The target was a 4Fe-4S dicluster domain-containing protein from a Nitrososphaeria archaeon, and the binder was an antibody Fv with a heavy chain (HC) and a light chain (LC).

Target sequence: MFNNMVSQFLSMSTWRGVPREIIPWYPTVIDELCNGCQKCFRMCPTKVYEWNEEKSVPIVRDPLKCIVGCSNCANACPTKAIMFPPIEILSSFERF

Starting design: VH: QVQLQQSGPELVKPGASVKISCKASGYTFTGYYMNWVKQRPGQGLEWIGRINPGYGYANYSEKFKGKATLTADKSSSTAYMHLSSLTSVDSAVYFCARQGSNIDDYLLMAYWGQGTSVTVSS VL: DILLTQSPAILSVSPGERVSLSCRASQSISEELHWYQQRTNGSPRPLIKYASTLESGIPSRFSGSGSGTDFTLNINSVESEDIADYFCQQVFSKDQTFGAGTKLELK

This is the structural model for those sequences.
Amino acid sequence: MFNNMVSQFLSMSTWRGVPREIIPWYPTVIDELCNGCQKCFRMCPTKVYEWNEEKSVPIVRDPLKCIVGCSNCANACPTKAIMFPPIEILSSFERF
Amino acid sequence: QVQLQQSGPELVKPGASVKISCKASGYTFTGYYMNWVKQRPGQGLEWIGRINPGYGYANYSEKFKGKATLTADKSSSTAYMHLSSLTSVDSAVYFCARQGSNIDDYLLMAYWGQGTSVTVSS
Amino acid sequence: DILLTQSPAILSVSPGERVSLSCRASQSISEELHWYQQRTNGSPRPLIKYASTLESGIPSRFSGSGSGTDFTLNINSVESEDIADYFCQQVFSKDQTFGAGTKLELK
Repeated sequence: MFNNMVSQFLSMSTWRGVPREIIPWYPTVIDELCNGCQKCFRMCPTKVYEWNEEKSVPIVRDPLKCIVGCSNCANACPTKAIMFPPIEILSSFERF
Repeated sequence: QVQLQQSGPELVKPGASVKISCKASGYTFTGYYMNWVKQRPGQGLEWIGRINPGYGYANYSEKFKGKATLTADKSSSTAYMHLSSLTSVDSAVYFCARQGSNIDDYLLMAYWGQGTSVTVSS
Repeated sequence: DILLTQSPAILSVSPGERVSLSCRASQSISEELHWYQQRTNGSPRPLIKYASTLESGIPSRFSGSGSGTDFTLNINSVESEDIADYFCQQVFSKDQTFGAGTKLELK
């Protein structure tokens, strides 16, 4: 069980030779700014989000499924409720 | 064909309550949010709130918290709005409206009921 | 609440005229604005979604434009069937709001 879970994480992705799990690239949602439109939840190709039906906001359930460098959900968010790190942090991982 | 059939006109006294129904057909009732909108004569439209019929959670406009309560009955594909402590400002036509389900129309009220007139008379 | 101010309140036109209906938001709402038509004794129906996208089945004489705070619905050649009230709706905030409407009537 444990070895299968570790193997599954390692087979999911590397980014330019770096294990995905050490790269802190994923969305942060500011719930107070969210209008409940579900665009982010419905558009994400890798299912990073789950939907909180009670509060009508997204939950970042699977942050490591986020494609490194992708911020399409933040660009589509009409209220700017979704934040990503500056793209420049990725250059600190590219030399490995 | 999507249809939203609302209950008939209501004439009520001040302080009373009313429950308006909106029966949906022609689509999967639990797959779409149902909105409620108020229109007073000669006035614009006011969004009251919406309900997810699959989970039963509702969101309300601040103006209508404590005034309106939204419910849904999955077995009859019917949404309900309960209005409490009625006064003359509650006299209006009330619409149910189904919103879209795709990213490009999710918050659009695509289909509307025929409206239910509520008259609060002394 | 985000206020939507529609102008003019009433617009009298002759058939074939081009008309422009204004909707102004009290703060930026990006493109999160819909337009609806309501004929006398009828229910609203959508015309334009997200400021500029024409709904299926709506005649091409209708168009929408704008972003931020200033939005316009255009009818490039008014027909008698276009006599109605027109409402804008913002869906930018959780508390959605509508404008008070513009009544379009024939001279």

The site comprised target loop residues Cys34 to Gln38, Glu53 to Lys55, Pro78 and Thr79, helix residues Asp31, Lys39, Arg42 and Met43, and strand residues Trp51, Ser56 and Val57. Numbering was sequential along each chain, and residues without an HC or LC label belong to the target. All structures and binding outcomes described here came from computational prediction, not from experiment.

## Round 1

LC p.Phe92Tyr altered a CDR-L3 residue that rested against Thr79 and hydrogen-bonded to Asn35 through its backbone. The substitution was predicted to be tolerated. Tyrosine kept both contacts and its hydroxyl added none, so the starting sequence remained the working design.

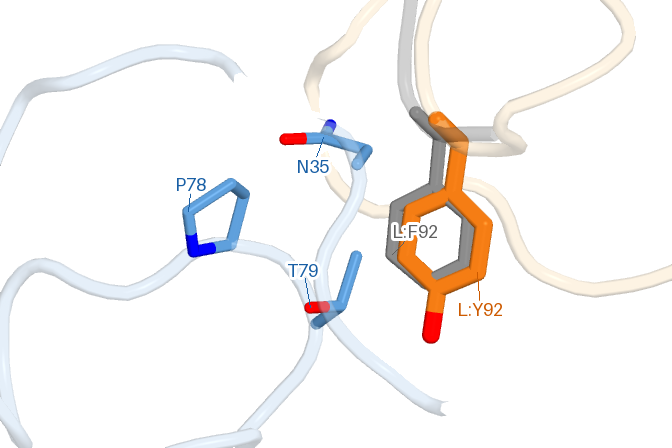
LC p.Phe92Tyr near Asn35, Pro78 and Thr79, with the old side chain gray, the new one orange and target residues blue. Throughout, dashed lines are the polar contacts of just the one model drawn; the text goes by what most predictions agree on, which may be fewer bonds.

## Round 2

In CDR-H2, HC p.Tyr57Pro replaced a ring lying against Glu53 and Glu54. Predicted affinity was essentially unchanged, and tyrosine stayed. Proline touched only Glu53, while LC Lys94 gained a hydrogen bond to the Lys55 backbone. An aromatic ring appeared unnecessary here.

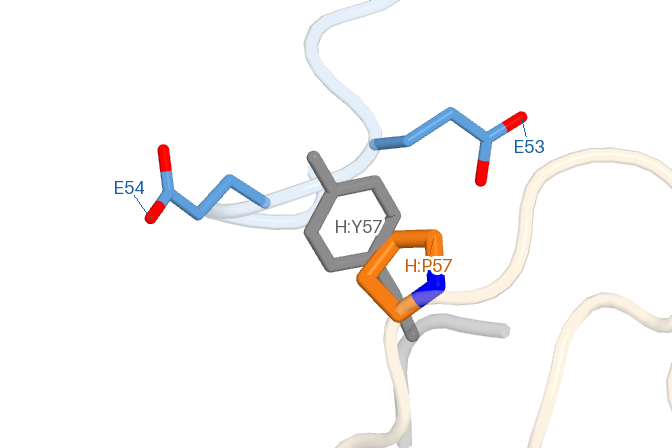
HC p.Tyr57Pro beside Glu53 and Glu54.

## Round 3

HC p.Asn59Tyr removed a CDR-H2 amide that hydrogen-bonded to Ser56. The variant was predicted to bind about equally well and was not adopted. Tyrosine only grazed Ser56, but LC Lys94 gained contact with that serine and a bond to the Lys55 backbone, possibly compensating.

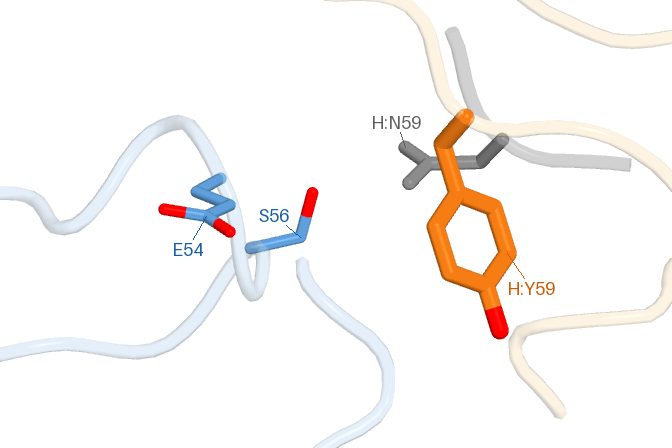
HC p.Asn59Tyr beside Glu54 and Ser56.

## Round 4

HC p.Tyr106Lys changed a CDR-H3 residue that contacted Cys37, Gln38 and Arg42 and hydrogen-bonded to Gln38. The variant was predicted to bind far worse and was discarded. It could not be placed reliably on the target. Lysine probably lacked the ring's broad packing surface, and its charge may have been unwelcome near Lys39 and Arg42.

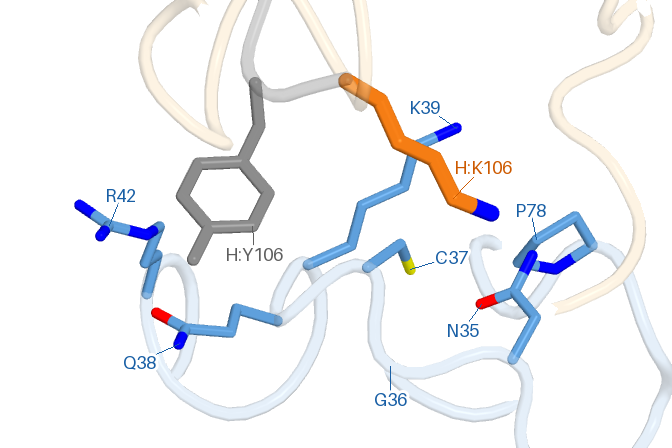
HC p.Tyr106Lys laid onto the earlier pose, with Asn35 to Lys39, Arg42 and Pro78.

## Round 5

LC p.Phe92Leu exchanged the ring against Thr79 for a branched aliphatic group, at a position whose backbone bonded to Asn35. The effect was predicted to be neutral, and phenylalanine was retained. Leucine preserved both contacts and also reached Pro78, suggesting that nonpolar bulk sufficed.

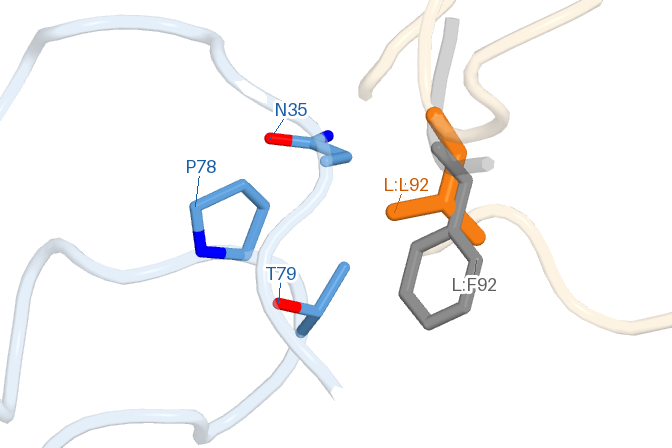
LC p.Phe92Leu near Asn35, Pro78 and Thr79.

## Round 6

HC p.Gln99Asp introduced a negative charge at a CDR-H3 position with no consistent target contact. It was expected to enhance affinity, and the variant became the working design.

Aspartate made no steady contact either. However, HC Arg50 and LC Lys94 gained hydrogen bonds to the backbones of Gly36 and Lys55, respectively, while LC Phe92 lost its bond to Asn35. The benefit was presumably indirect, perhaps through the positioning of HC Arg50, since the LC Lys94 bond had already appeared in neutral variants.

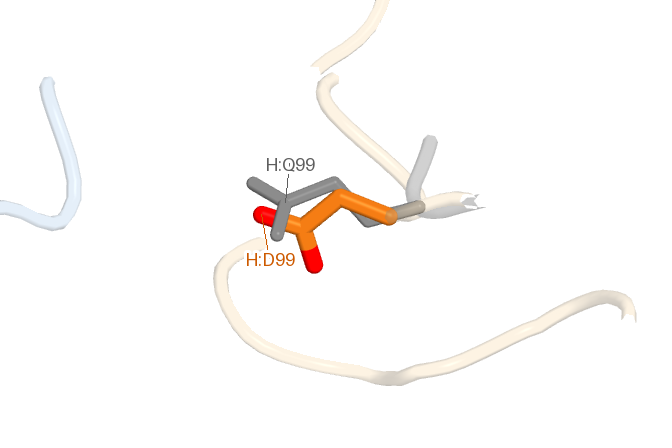
HC p.Gln99Asp, with no target residue close enough to be drawn.

## Round 7

LC p.Phe92Gly and LC p.Lys94Arg were combined in CDR-L3. The phenylalanine had touched Thr79, and the lysine had lain along Cys34, Asn35 and Ser56 while bonding to the Lys55 backbone. Predicted affinity was much lower, and neither substitution was kept. No dependable pose emerged. Glycine could have removed packing and loosened the loop, or the bulkier arginine could have fitted poorly, but the effects were inseparable.

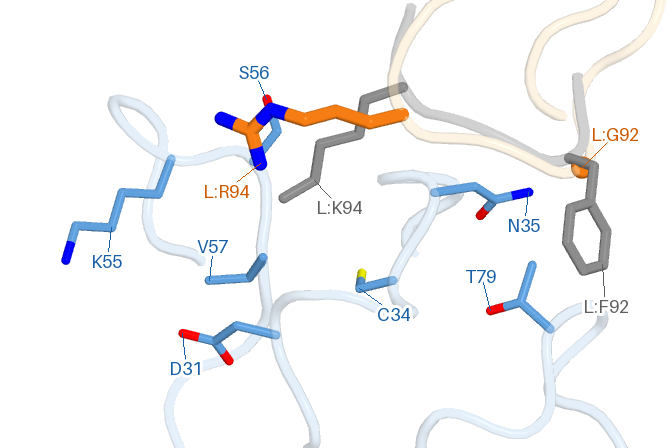
LC p.Phe92Gly and LC p.Lys94Arg laid onto the earlier pose, with target residues including Cys34, Asn35, Lys55, Ser56 and Thr79.

## Round 8

HC p.Arg50Asn shortened a CDR-H2 side chain that bonded to Ser56 and the Gly36 backbone, while HC p.Tyr106Ser removed the ring then resting on Cys37 and Lys39. By the model, this variant was far less likely to bind, and it was dropped. Its placement was uncertain. Both replacements were probably too short to maintain the old contacts, although neither could be blamed individually.

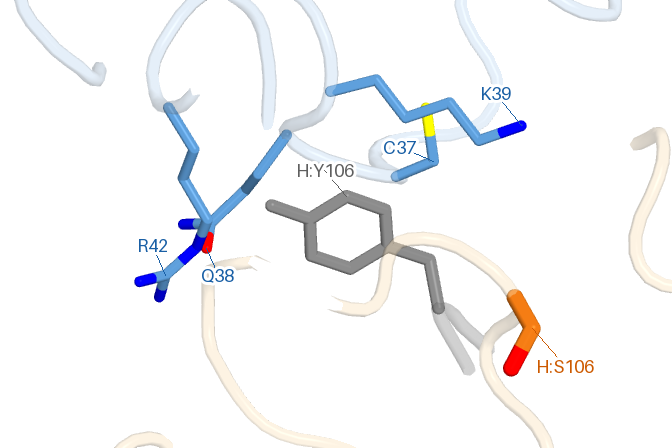
HC p.Tyr106Ser laid onto the earlier pose, with Cys37, Gln38, Lys39 and Arg42.

## Round 9

LC p.Thr53Glu, at a CDR-L2 position without steady target contact, was paired with LC p.Lys94Arg, at the lysine touching Cys34, Asn35, Lys55 and Ser56. The pair was predicted to be severely damaging and was rejected. The model found no convincing binding arrangement. Arginine was shared with round 7 and was therefore the likelier cause, perhaps because its broad, flat end could not sit where lysine did, but it was never tested alone.

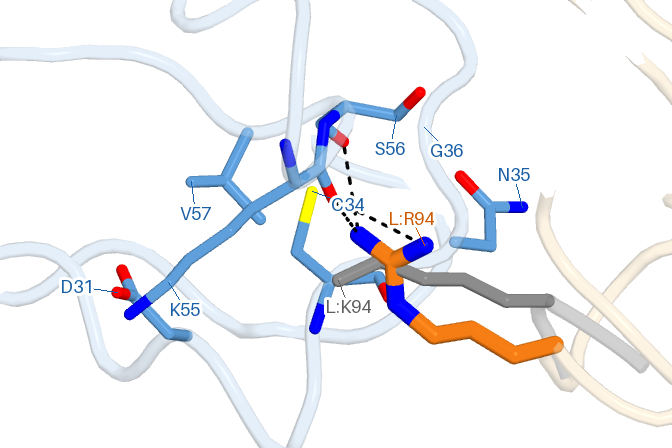
LC p.Lys94Arg among target residues including Cys34, Asn35, Lys55 and Ser56.

## Round 10

LC p.Phe92Tyr was revisited in the design carrying HC Asp99, where the phenylalanine contacted only Thr79. It was predicted to bind worse and was set aside. Tyrosine still touched Thr79, so the contacts did not explain the decline. The contrast with round 1 suggested that tolerance of the hydroxyl depended on the surrounding design.

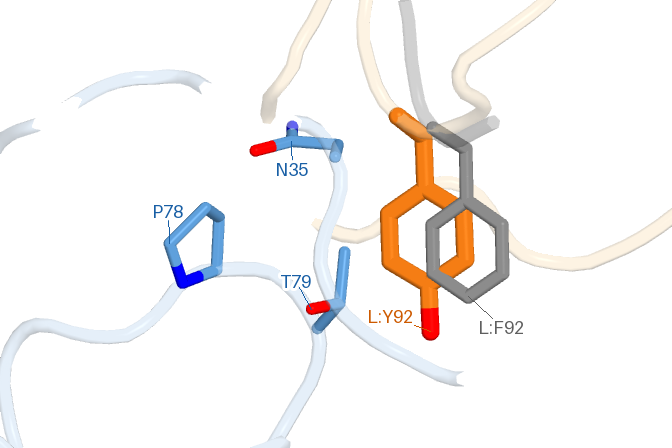
LC p.Phe92Tyr with Asn35, Pro78 and Thr79.

## Round 11

LC p.Glu32Gln neutralized a CDR-L1 residue that lay against Pro78 and, in the starting design, had also formed a salt bridge with Lys39. The substitution was expected to reduce affinity, so glutamate stayed. Glutamine still met Pro78, and HC Asp104 gained a salt bridge to Lys39, but LC Lys94 lost its bond to Lys55. The negative charge may have helped near Lys39 even without a persistent bridge.

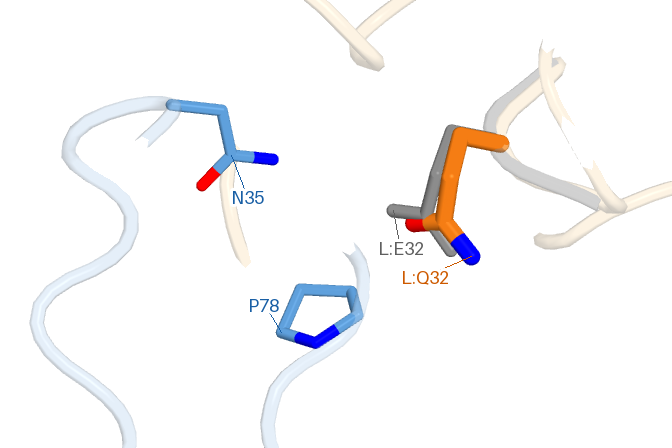
LC p.Glu32Gln beside Asn35 and Pro78.

## Round 12

HC p.Arg50Leu placed a nonpolar group where arginine had hydrogen-bonded to Ser56 and the Gly36 backbone. Predicted affinity fell sharply, and arginine was retained. No trustworthy complex was obtained. Leucine's side chain could supply neither bond, and this single substitution supported a need for a long hydrogen-bond donor here.

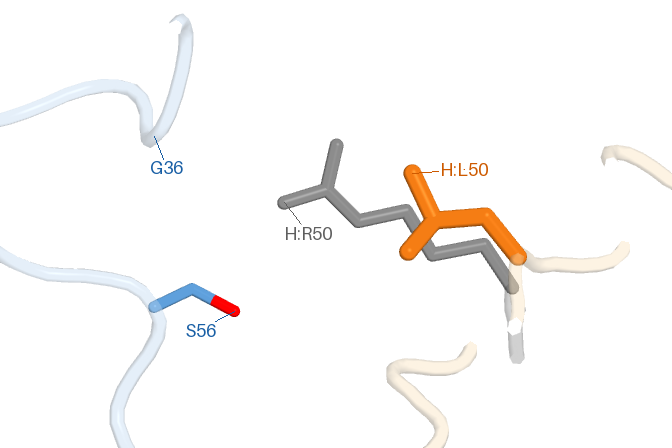
HC p.Arg50Leu beside Gly36 and Ser56.

## Round 13

HC p.Tyr57Ile replaced a ring that by then contacted only Glu53. The variant was predicted to bind better and became the working design. Isoleucine lay against both Glu53 and Glu54. Its compact, branched shape may have fitted the nonpolar portions of these glutamates more closely than tyrosine, while reaching further than proline had.

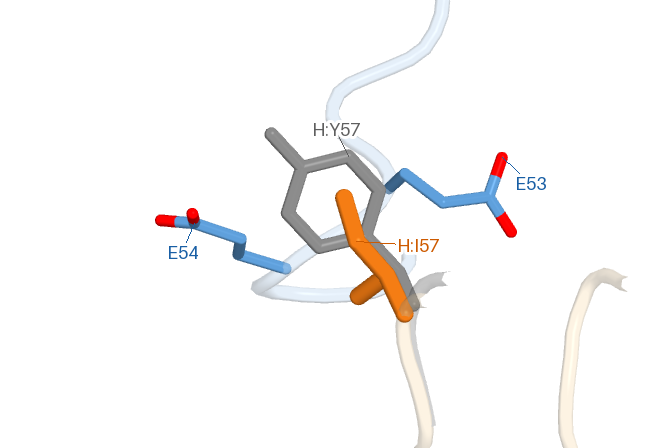
HC p.Tyr57Ile beside Glu53 and Glu54.

## Round 14

LC p.Gln96Arg lengthened a CDR-L3 side chain that had no regular target contact. It was predicted to be tolerated without benefit and was not carried forward. Arginine bonded to the Asn35 backbone, and LC Lys94 gained a bond to the Ser56 backbone. The cost of removing water from these polar groups may have offset the new bonds.

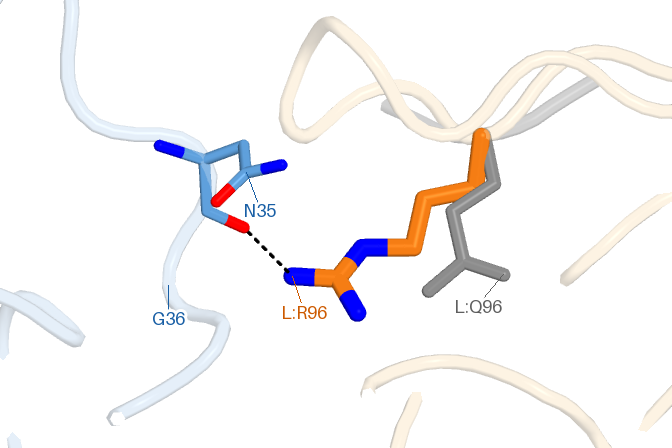
LC p.Gln96Arg beside Asn35 and Gly36.

## Round 15

LC p.Glu32Gln was retested with HC Ile57 present, the glutamate still resting against Pro78. Predicted affinity was again lower, and the working design was unchanged. Glutamine kept that contact and the HC Asp104 bridge to Lys39 reappeared, but HC Tyr106 lost contact with Lys39. The repeated decline strengthened the inference that the charge mattered.

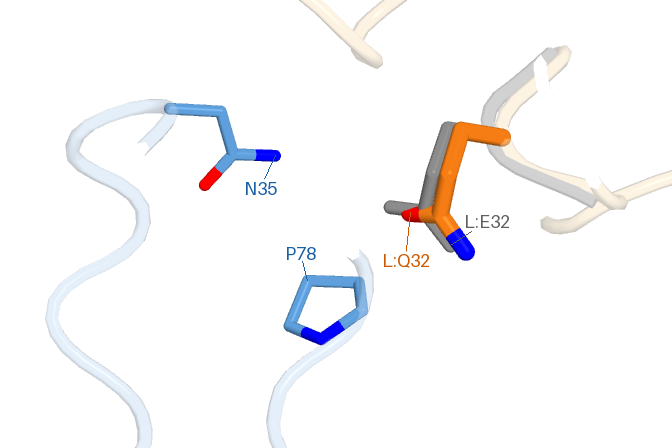
LC p.Glu32Gln with Asn35 and Pro78.

## Round 16

HC p.Tyr55Asn replaced a CDR-H2 ring lying against Glu53, and HC p.Asn102Phe added a ring at a CDR-H3 position with no stable target contact. Together they were predicted to be advantageous, and both entered the working design.

HC Asn55 hydrogen-bonded to Glu53 and HC Phe102 settled against Gln38 and Arg42, although HC Ile103 lost contact with Lys39. An amide donor suited a carboxylate, and an aromatic face suited the flat ends of glutamine and arginine, so either substitution could have contributed.

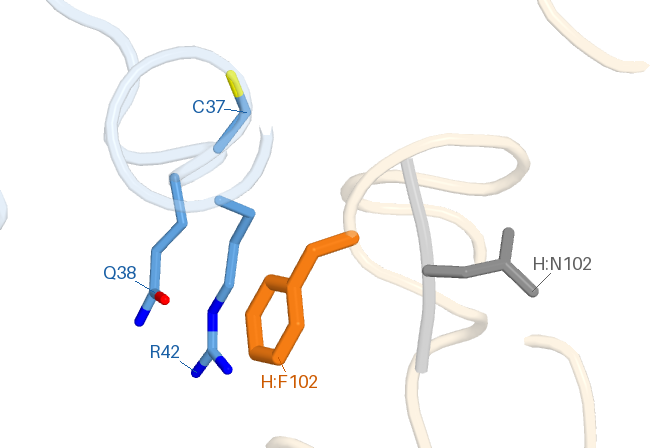
HC p.Asn102Phe beside Cys37, Gln38 and Arg42.

## Round 17

HC p.Phe102Asp exchanged the ring against Gln38 and Arg42 for a small acid. The variant was predicted to bind much worse and was discarded. Aspartate formed no lasting contact, even with Arg42, although HC Ile103 regained Lys39. This patch seemed to favor packing over an opposite charge. Because aspartate might have carried its own penalty, the result did not apportion the gain of round 16.

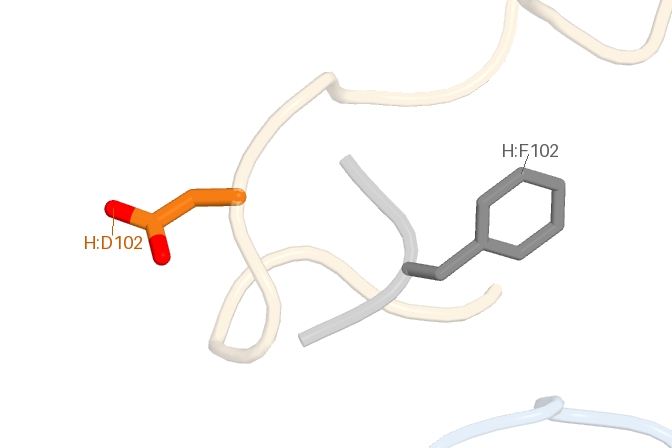
HC p.Phe102Asp, with the old binder laid onto the new pose and no target residue close enough to be drawn.

## Round 18

HC p.Tyr106Leu and HC p.Leu107Tyr swapped neighboring CDR-H3 residues. The tyrosine had covered Cys37, Lys39 and Pro78, and the leucine Asn35 and Cys37. The swap was expected to reduce affinity greatly and was rejected.

HC Leu106 reached only Cys37, and HC Tyr107 traded packing for a bond to the Asn35 backbone. HC Tyr33 lost its Gln38 contact and Trp51 bond, and HC Arg50 lost its Gly36 bond. Moving the ring apparently disturbed the wider interface, though neither substitution was isolated.

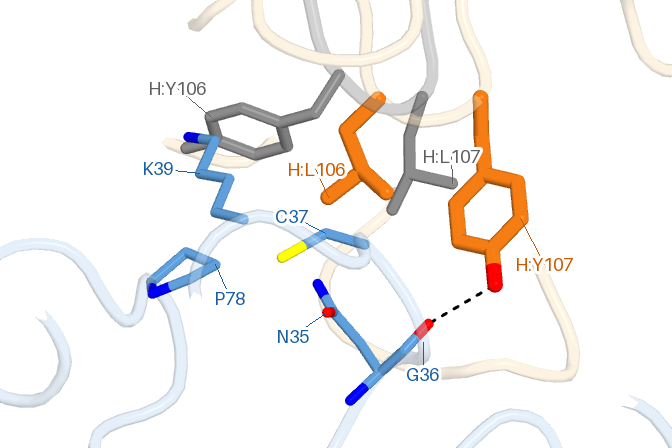
HC p.Tyr106Leu and HC p.Leu107Tyr with Asn35, Gly36, Cys37, Lys39 and Pro78.

## Final design and target preferences

The best design was that of round 16, carrying HC p.Tyr55Asn, p.Tyr57Ile, p.Gln99Asp and p.Asn102Phe with an unchanged LC. It was predicted to bind far better than the starting design, through a confidently modelled interface.

Final design: VH: QVQLQQSGPELVKPGASVKISCKASGYTFTGYYMNWVKQRPGQGLEWIGRINPGNGIANYSEKFKGKATLTADKSSSTAYMHLSSLTSVDSAVYFCARDGSFIDDYLLMAYWGQGTSVTVSS VL: DILLTQSPAILSVSPGERVSLSCRASQSISEELHWYQQRTNGSPRPLIKYASTLESGIPSRFSGSGSGTDFTLNINSVESEDIADYFCQQVFSKDQTFGAGTKLELK

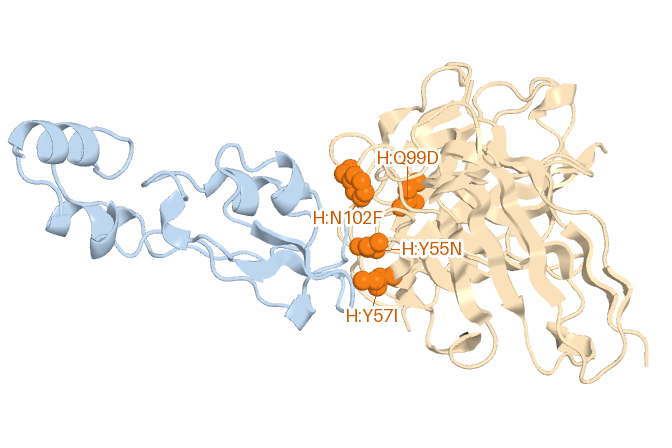
The final complex, with the target pale blue, the binder pale orange and side chains differing from the start as orange spheres.

The predictions favored nonpolar CDR-H3 side chains across the region from Asn35 to Met43: an aromatic at HC 102 against Gln38 and Arg42, tyrosine at HC 106 over Cys37, Lys39 and Pro78, and the flanking HC Ile103 and HC Leu107. Around Glu53 they favored hydrogen-bond donors (HC Tyr33, Asn52, Asn55 and Asn59), with a compact hydrophobe at HC 57, although not all were tested individually. HC Arg50 linked Gly36 to Ser56, and aspartate at HC 99 seemed to help indirectly. In the LC, the preferred residues were glutamate at 32, nonpolar bulk at 92 and probably lysine at 94, while the Val91 backbone bonded to Asn35.

The predictions argued against replacing HC Arg50 with a short or nonpolar residue, removing the ring at HC 106, placing an acid at HC 102, neutralizing LC Glu32 and, less certainly, introducing arginine at LC 94. Additional hydrogen bonds or salt bridges did not by themselves ensure higher predicted affinity.